Interviewer: An aspartate on a loop marks this site on the nucleoside diphosphate kinase regulator from Erythrobacteraceae.

The target sequence is: MSNADQSRPAIHLLDSEADRIADLAYMSKAKAPQAAARLIEEIDRAQIHTSDSLPDDVVTMLSEVDFIDENSGTSRSVTLVWPSEANIDEGRLSILSLVGSGLIGMQQGSSIEWPDRSDTPHILRIEKVSQPARPATEGDNSL

The starting nanobody, numbered sequentially, is: DVQLQASGGGSVQAGGSLRLSCVASQNISNAVLVGWYRQVPGSQRERVALIFLEYIYYAGSVEGRFTISRDNAKNSIYLQMNNLKPEDSAVYYCRAKFRKAYWGQGTQVTVSS

The predicted pose of the binder on its target:
């Protein structure tokens, strides 16, 4: 008779980012308690990847994320950044925000229910993940 | 392209009030941020107030005196400016960011002492 509660997929984290995200979450419990609690929970069950094994459509730091808020039907785009890089003029959203902490490690097509401080929870669906430009294969076209 | 048309500027004595309006050519509910910026000649454009997701920001020099709001049904962004000071004199620009950012043409606010 027992139903497992929610069995949402584990998030996916780059090995190069996972320790920094964990440290940030633990240090931010007082300042951003809801985001920190969410990050700590998700990090504990995350799948850790090297850059070669991470799917291209997973939200990582510096990813541009198009998402839809299913409550309002609005579609929006943000760039997920470290807190020191936040810039609300340019839609650069800290990982310690309520929305940002819900996006990290999520794969395109995934949805989450993210409670906010209102009576109505938000359901966010990731429509598209665009990764930052990466260097071309180095070392080789030394012409 | 999105067009933004700002209005509501004018001349007012110190202590007075103005309400700026900005009408967008498409539904602003999809804008990830909306805001007001201002510029005096020879200076950089500075942020005055904006709404970004769950956050509302005010510049320290206007906090408590200015109120930003949006009305998605009217595709409009507002700035209520109370207790105006001569230092608030500037051209005020509205801005809305969807994937790209779009600016209004500006409206002049002049506050005389």
């Amino acid at each position: 008779m027992s139903n497992a509660d929610q069995s949402r997929p584990a998030i996916h984290l780059l090995d190069s980012e996972a320790d920094r995200i964990a440290d940030l979450a633990y240090m931010s419990k007082a300042k951003a308690p809801q985001a920190a609690a969410r990050l700590i929970e998700e990090i504990d069950r995350a799948q850790i990847h090297t850059s070669d094994s991470l799917p291209d459509d997973v939200v990582t730091m510096l990813s541009e994320v198009d998402f839809i808020d299913e409550n309002s039907g609005t579609s929006r785009s943000v760039t997920l950044v470290w807190p020191s890089e936040a810039n609300i003029d340019e839609g650069r959203l800290s990982i310690l925000s309520l929305v940002g902490s819900g996006l990290i490690g999520m794969q395109q097509g995934s949805s989450i229910e993210w409670p906010d401080r209102s009576d109505t929870p938000h359901i966010l669906r990731i429509e598209k993940v665009s990764q930052p430009a990466r260097p071309a294969t180095e070392g080789d076209n030394s012409l | 392209d999105v067009q933004l048309q700002a209005s509501g500027g004018g001349s007012v004595q110190a202590g007075g009030s103005l309400r700026l309006s900005c009408v967008a050519s498409q539904n602003i509910s999809n804008a990830v941020l909306v805001g007001w910026y201002r510029q005096v000649p020879g200076s950089q454009r500075e942020r005055v107030a904006l709404i970004f997701l769950e956050y509302i920001y005010y510049a320290g020099s206007v906090e408590g005196r200015f109120t930003i709001s949006r009305d998605n049904a009217k595709n409009s962004i507002y700035l209520q400016m109370n207790n105006l000071k001569p230092e608030d004199s500037a051209v005020y620009y509205c801005r809305a960011k969807f994937r790209k950012a779009y600016w209004g043409q500006g409206t002049q606010v002049t506050v005389s002492s």

How does it meet that aspartate?

Designer: Binder Tyr37, Arg47 and Arg95 surround target Asp89 with hydrogen bonds and a salt bridge, while the binder's CDR2 loop covers target Ile88 and Leu93. All structures and binding effects here are computed predictions, not measurements.

Interviewer: What comes of Ser29Asn with Leu33Ile? Ser29 makes a backbone hydrogen bond to target Arg76, and Leu33 touches Asp89.

Designer: This design is predicted to bind more tightly and becomes the template for further changes. Asn29 keeps the bond and reaches target Thr74, Ile33 adds target Glu90, and binder Leu53 gains target Val99. The broader contact may explain it.

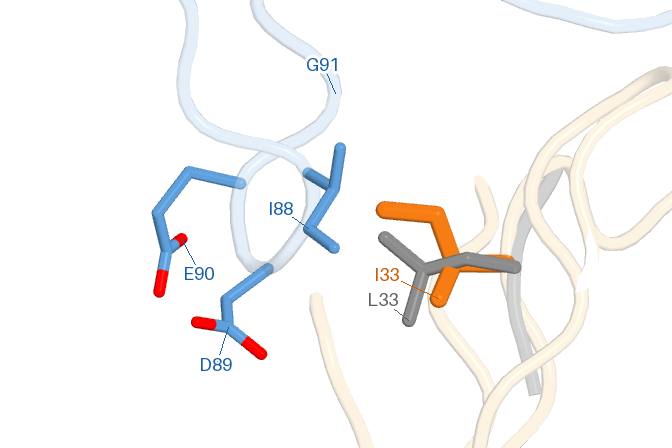
Leu33Ile beside target Asp89 and Glu90, with the old side chain gray, the new orange and target residues blue. The close-ups each come from a single predicted structure, whose polar contacts are dashed; only those that persist from model to model count as bonds in the text.

Interviewer: And Ile33Phe with Arg99Tyr? Ile33 touches target Asp89 and Glu90; Arg99 pairs with target Glu64 and Asp66.

Designer: They are predicted to destabilize the complex severely, and no reliable pose emerges. Tyrosine cannot form those salt bridges, and phenylalanine may crowd the loop.

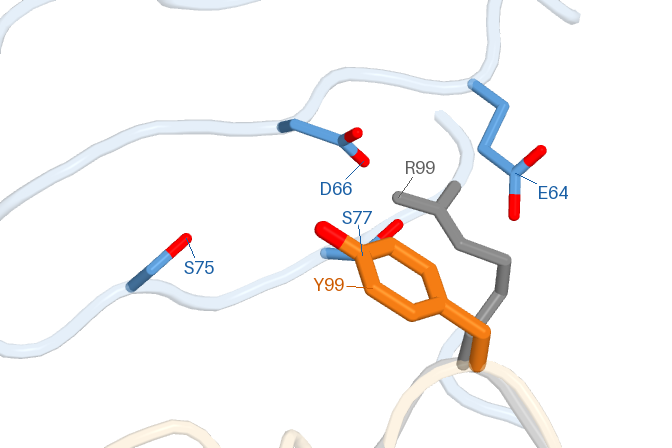
Arg99Tyr, overlaid on the earlier pose, near target Glu64 and Asp66.

Interviewer: What about Asn29Ser with Lys97Leu, where the old residues lie against target Thr74 and Glu90, respectively?

Designer: That is a poorer predicted binder. Ser29 keeps the backbone bond but loses Thr74. Leu97 still touches Glu90, without a complementary charge. Either loss could matter.

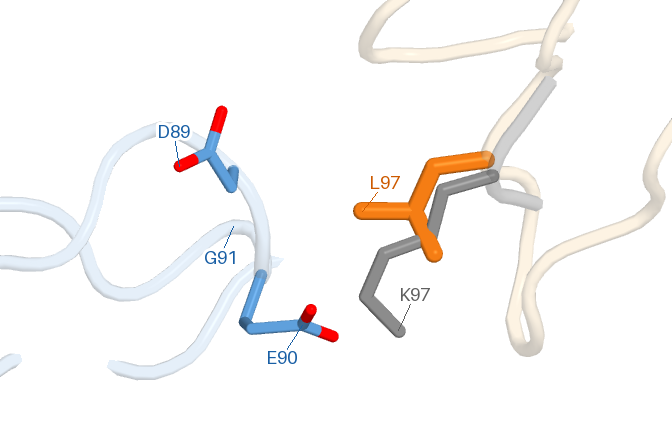
Lys97Leu beside target Asp89 and Glu90.

Interviewer: How do Asn29Tyr and Leu50Ile fare? Asn29 meets target Thr74 and Arg76, and Leu50 rests on target Ile88 and Asp89.

Designer: They are predicted to be very damaging, leaving the binder's placement uncertain. A bulky ring, or branching next to the backbone, may fit poorly.

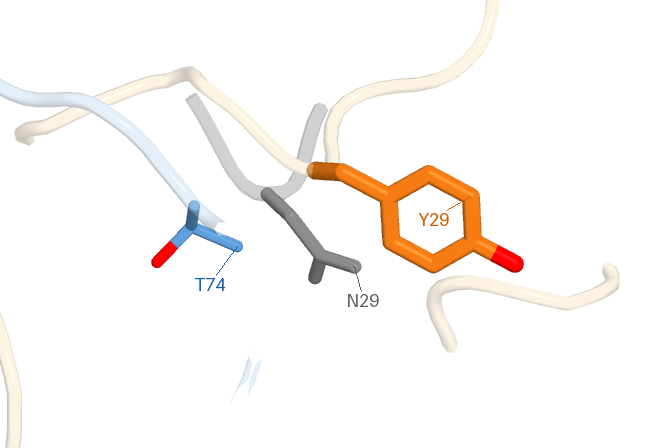
Asn29Tyr beside target Thr74.

Interviewer: Take Arg95Ser with Lys97Gly in CDR3. Both old residues meet target Glu90, and Arg95 also bonds to Asp89's backbone.

Designer: This design is predicted to bind far more weakly, with no dependable pose. Removing two long, positive side chains probably leaves the acidic loop short of partners.

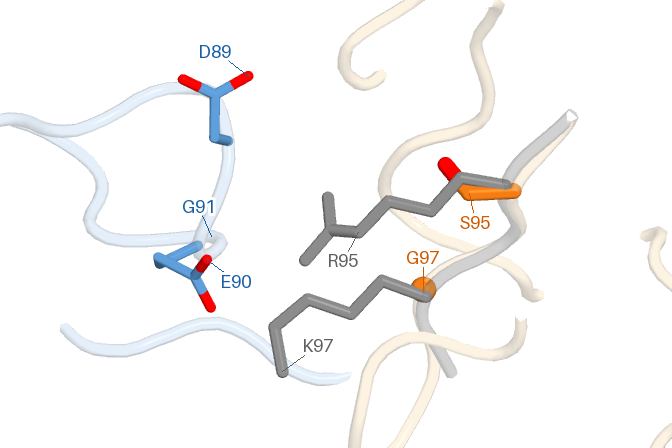
Arg95Ser and Lys97Gly, overlaid on the earlier pose, near target Asp89 and Glu90.

Interviewer: What of Phe52Leu, Tyr55Ala and Tyr57Arg? Phe52 covers target Ile88, Gly91, Arg92 and Leu93; the tyrosines touch target Ser97 and Ile88, respectively.

Designer: Together they are predicted to be very harmful. The arrangement is unresolved, but losing three rings plausibly strips away much of the nonpolar contact.

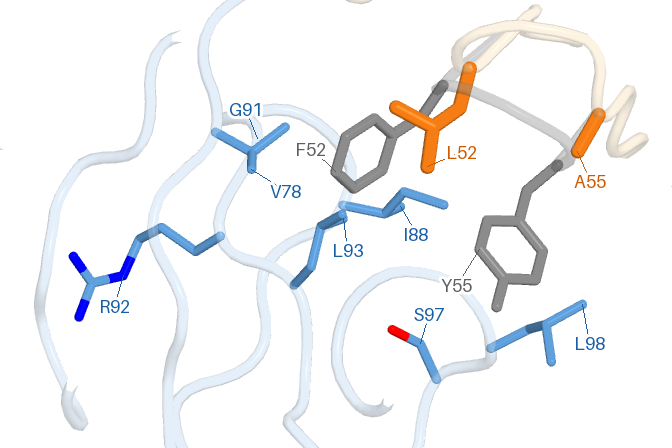
Phe52Leu and Tyr55Ala near target Ile88, Leu93 and Ser97.

Interviewer: And Asn30Leu with Phe52Val? Asn30 bonds to the backbone of target Ser75, and Phe52 covers that same patch.

Designer: A much poorer predicted binder results, with no trustworthy contacts. Leucine's side chain cannot hydrogen-bond, and valine may be too short to span the patch.

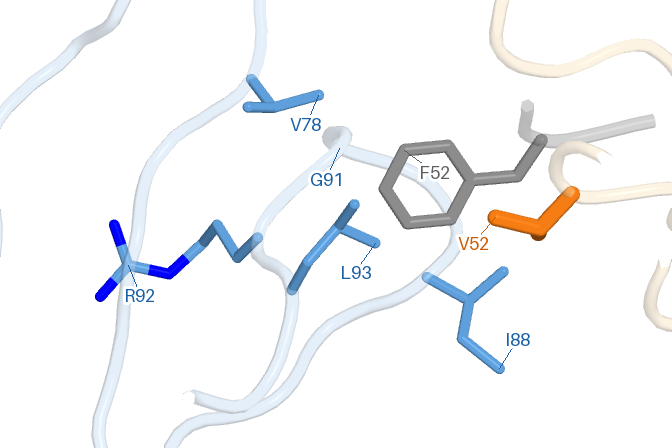
Phe52Val near target Ile88 and Leu93.

Interviewer: Suppose Asn30Thr, Ile33Pro and Tyr57Arg come together, replacing contacts with target Ser75, the acidic loop and Ile88.

Designer: They are predicted to destabilize the complex greatly, and no clear pose remains. Proline may distort CDR1, while arginine may suit nonpolar Ile88 poorly.

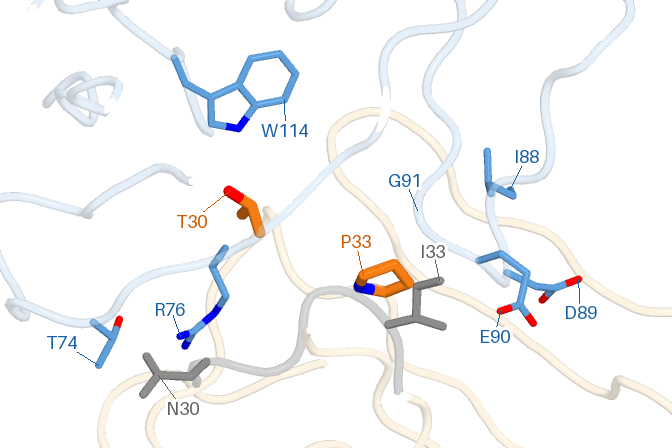
Ile33Pro and Asn30Thr near target Thr74, Arg76, Asp89 and Glu90.

Interviewer: What happens with Phe52Met and Tyr57Phe? Both original rings touch target Ile88.

Designer: The design is predicted to bind more weakly. Both replacements keep Ile88, but Met52 loses target Gly91 and Arg92. Binder Leu53 trades target Leu93 for Phe67, and binder Arg47 and Glu54 lose packing contacts. Flexible methionine or the missing hydroxyl may shift the fit.

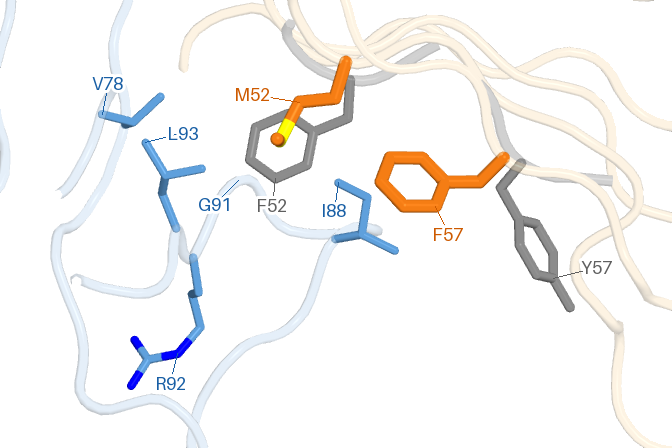
Phe52Met and Tyr57Phe near target Ile88 and Leu93.

Interviewer: How about Val32Ile with Phe98Tyr? Val32 leans on target Arg76, while Phe98 has no consistent target contact.

Designer: These small additions are predicted to be highly damaging. There is no convincing pose, and the contacts do not explain why.

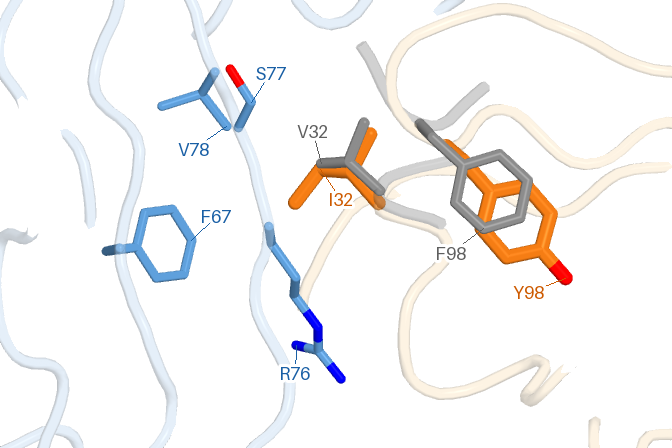
Val32Ile and Phe98Tyr, with target Phe67 and Arg76.

Interviewer: And Leu53Val with Tyr55Val? Leu53 touches target Leu93 and Val99, and Tyr55 touches target Ser97.

Designer: This is a far poorer predicted binder, without a settled placement. The shorter side chains may fail to reach the target.

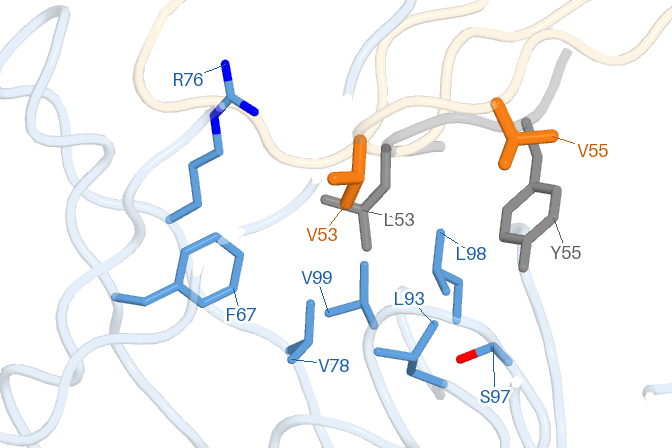
Leu53Val and Tyr55Val near target Leu93, Ser97 and Val99.

Interviewer: Consider Leu50Ile with Tyr55Phe. Leu50 meets target Ile88 and Asp89, and Tyr55 meets Ser97.

Designer: The pair is predicted to be harmful. Phe55 moves onto target Leu98, Val99 and Trp114, and binder Leu53 gains Arg76. However, binder Ile50, Ile33 and Phe52 lose target Asp89, Glu90 and Gly91, respectively. The new contacts apparently cannot offset a looser hold on the loop.

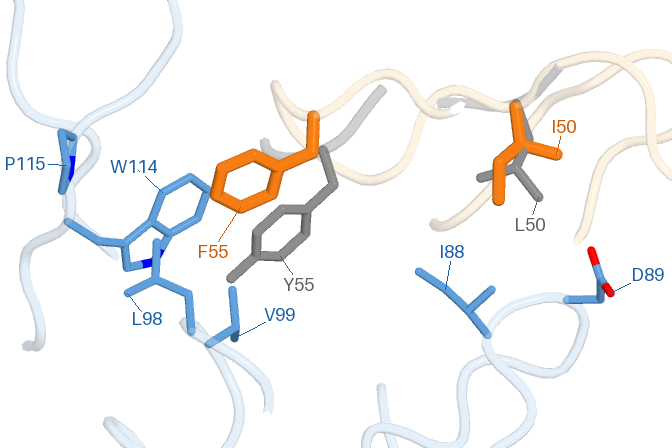
Tyr55Phe and Leu50Ile near target Ile88, Leu98 and Trp114, with the old binder overlaid on the new pose.

Interviewer: What about Ile28Leu, Asn29Leu and Tyr55Arg? Ile28 has no regular partner, Asn29 meets target Thr74 and Arg76, and Tyr55 touches Ser97.

Designer: They are predicted to stabilize the complex, and all three enter the template. Leu28 stays uninvolved, and Leu29 keeps both contacts. Binder Asn30 settles against target Ser75, and binder Glu54 leaves target Leu98 for a salt bridge with Arg76. Those gains may outweigh placing Arg55 near the target's similarly charged Arg117.

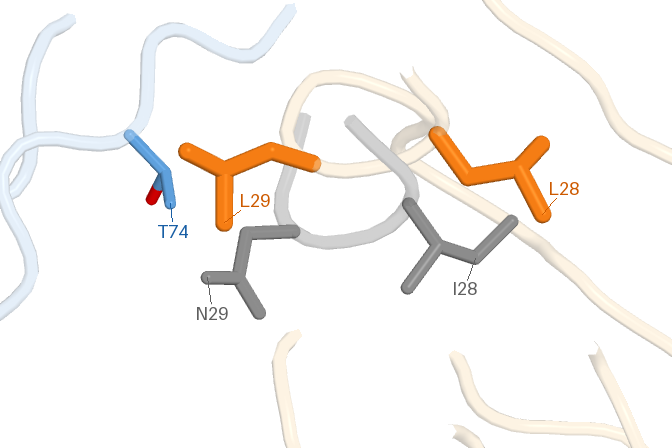
Asn29Leu and Ile28Leu, with target Thr74.

Interviewer: How do Leu29Ile, Phe52Tyr and Arg55Lys compare? Leu29 touches Thr74, Arg55 neighbors Arg117, and Phe52 covers target Val78, Ile88, Gly91 and Leu93.

Designer: That design is predicted to bind much more weakly, and its pose is uncertain. Burying a hydroxyl in a nonpolar patch could be costly, though no change is isolated.

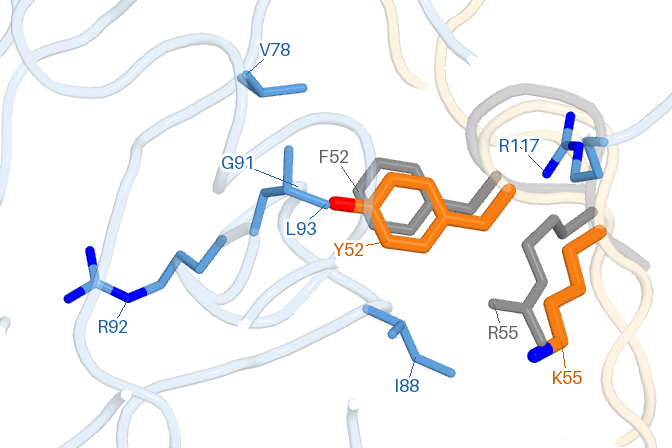
Phe52Tyr and Arg55Lys near target Ile88, Leu93 and Arg117.

Interviewer: And Ile33Ala with Ile56Thr? Ile33 touches target Asp89 and Glu90; Ile56 has no persistent target contact.

Designer: The pair is predicted to be advantageous and joins the template. Ala33 only grazes target Ile88, and Thr56 gains no partner. Binder Asn30, Val32 and Leu50 each lose some packing, so the contacts leave the improvement unexplained.

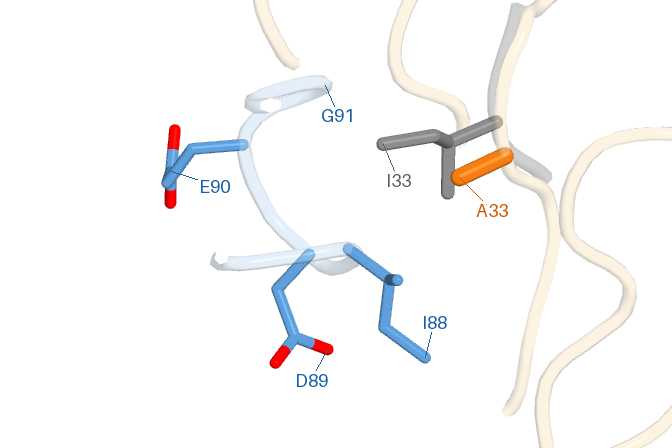
Ile33Ala beside target Ile88, Asp89 and Glu90.

Interviewer: What of Leu29Ala with Leu53Ile? Leu29 meets target Thr74 and Arg76, and Leu53 rests on target Leu93 and Val99.

Designer: They are predicted to destabilize the complex. Ala29 keeps the backbone bond but loses Thr74, while Ile53 merely brushes target Phe67, Arg76 and Val78. Reduced packing is the likely cost.

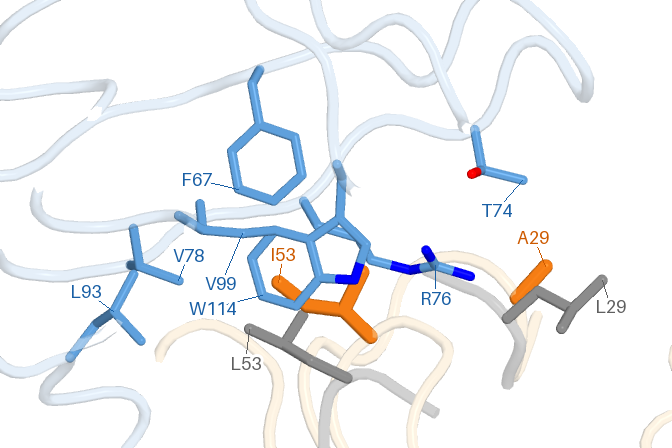
Leu53Ile and Leu29Ala near target Thr74, Leu93 and Val99.

Interviewer: Which design is best overall?

Designer: The template carrying Ile28Leu, Ser29Leu, Leu33Ala, Tyr55Arg and Ile56Thr. It is a far better predicted binder than the start, with moderate confidence in its interface.

Its sequence is: DVQLQASGGGSVQAGGSLRLSCVASQNLLNAVAVGWYRQVPGSQRERVALIFLERTYYAGSVEGRFTISRDNAKNSIYLQMNNLKPEDSAVYYCRAKFRKAYWGQGTQVTVSS

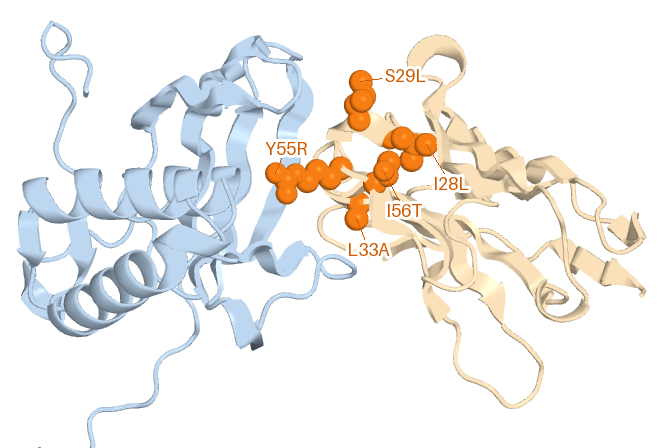
The final complex, with the target pale blue, the binder pale orange and side chains differing from the start as orange spheres.

Interviewer: What does this target want from a binder?

Designer: The predictions favor hydrogen-bond donors and positive charges at its acidic residues: binder Tyr37, Arg47, Arg95 and Lys97 around target Asp89 and Glu90, and binder Arg99 at target Glu64 and Asp66. They favor nonpolar cover from binder Leu50, Phe52, Leu53 and Tyr57 over target Ile88, Leu93 and Val99. Along the target strand, they prefer binder Leu29 or Asn29 reaching Thr74, binder Asn30 bonding to Ser75, and binder Glu54 pairing with Arg76. Alanine suffices at binder position 33.

They disfavor designs that remove CDR3's positive charges, replace Phe52 or Leu53, or put phenylalanine or proline at 33. Because the changes always come in groups, each single-position preference remains an inference.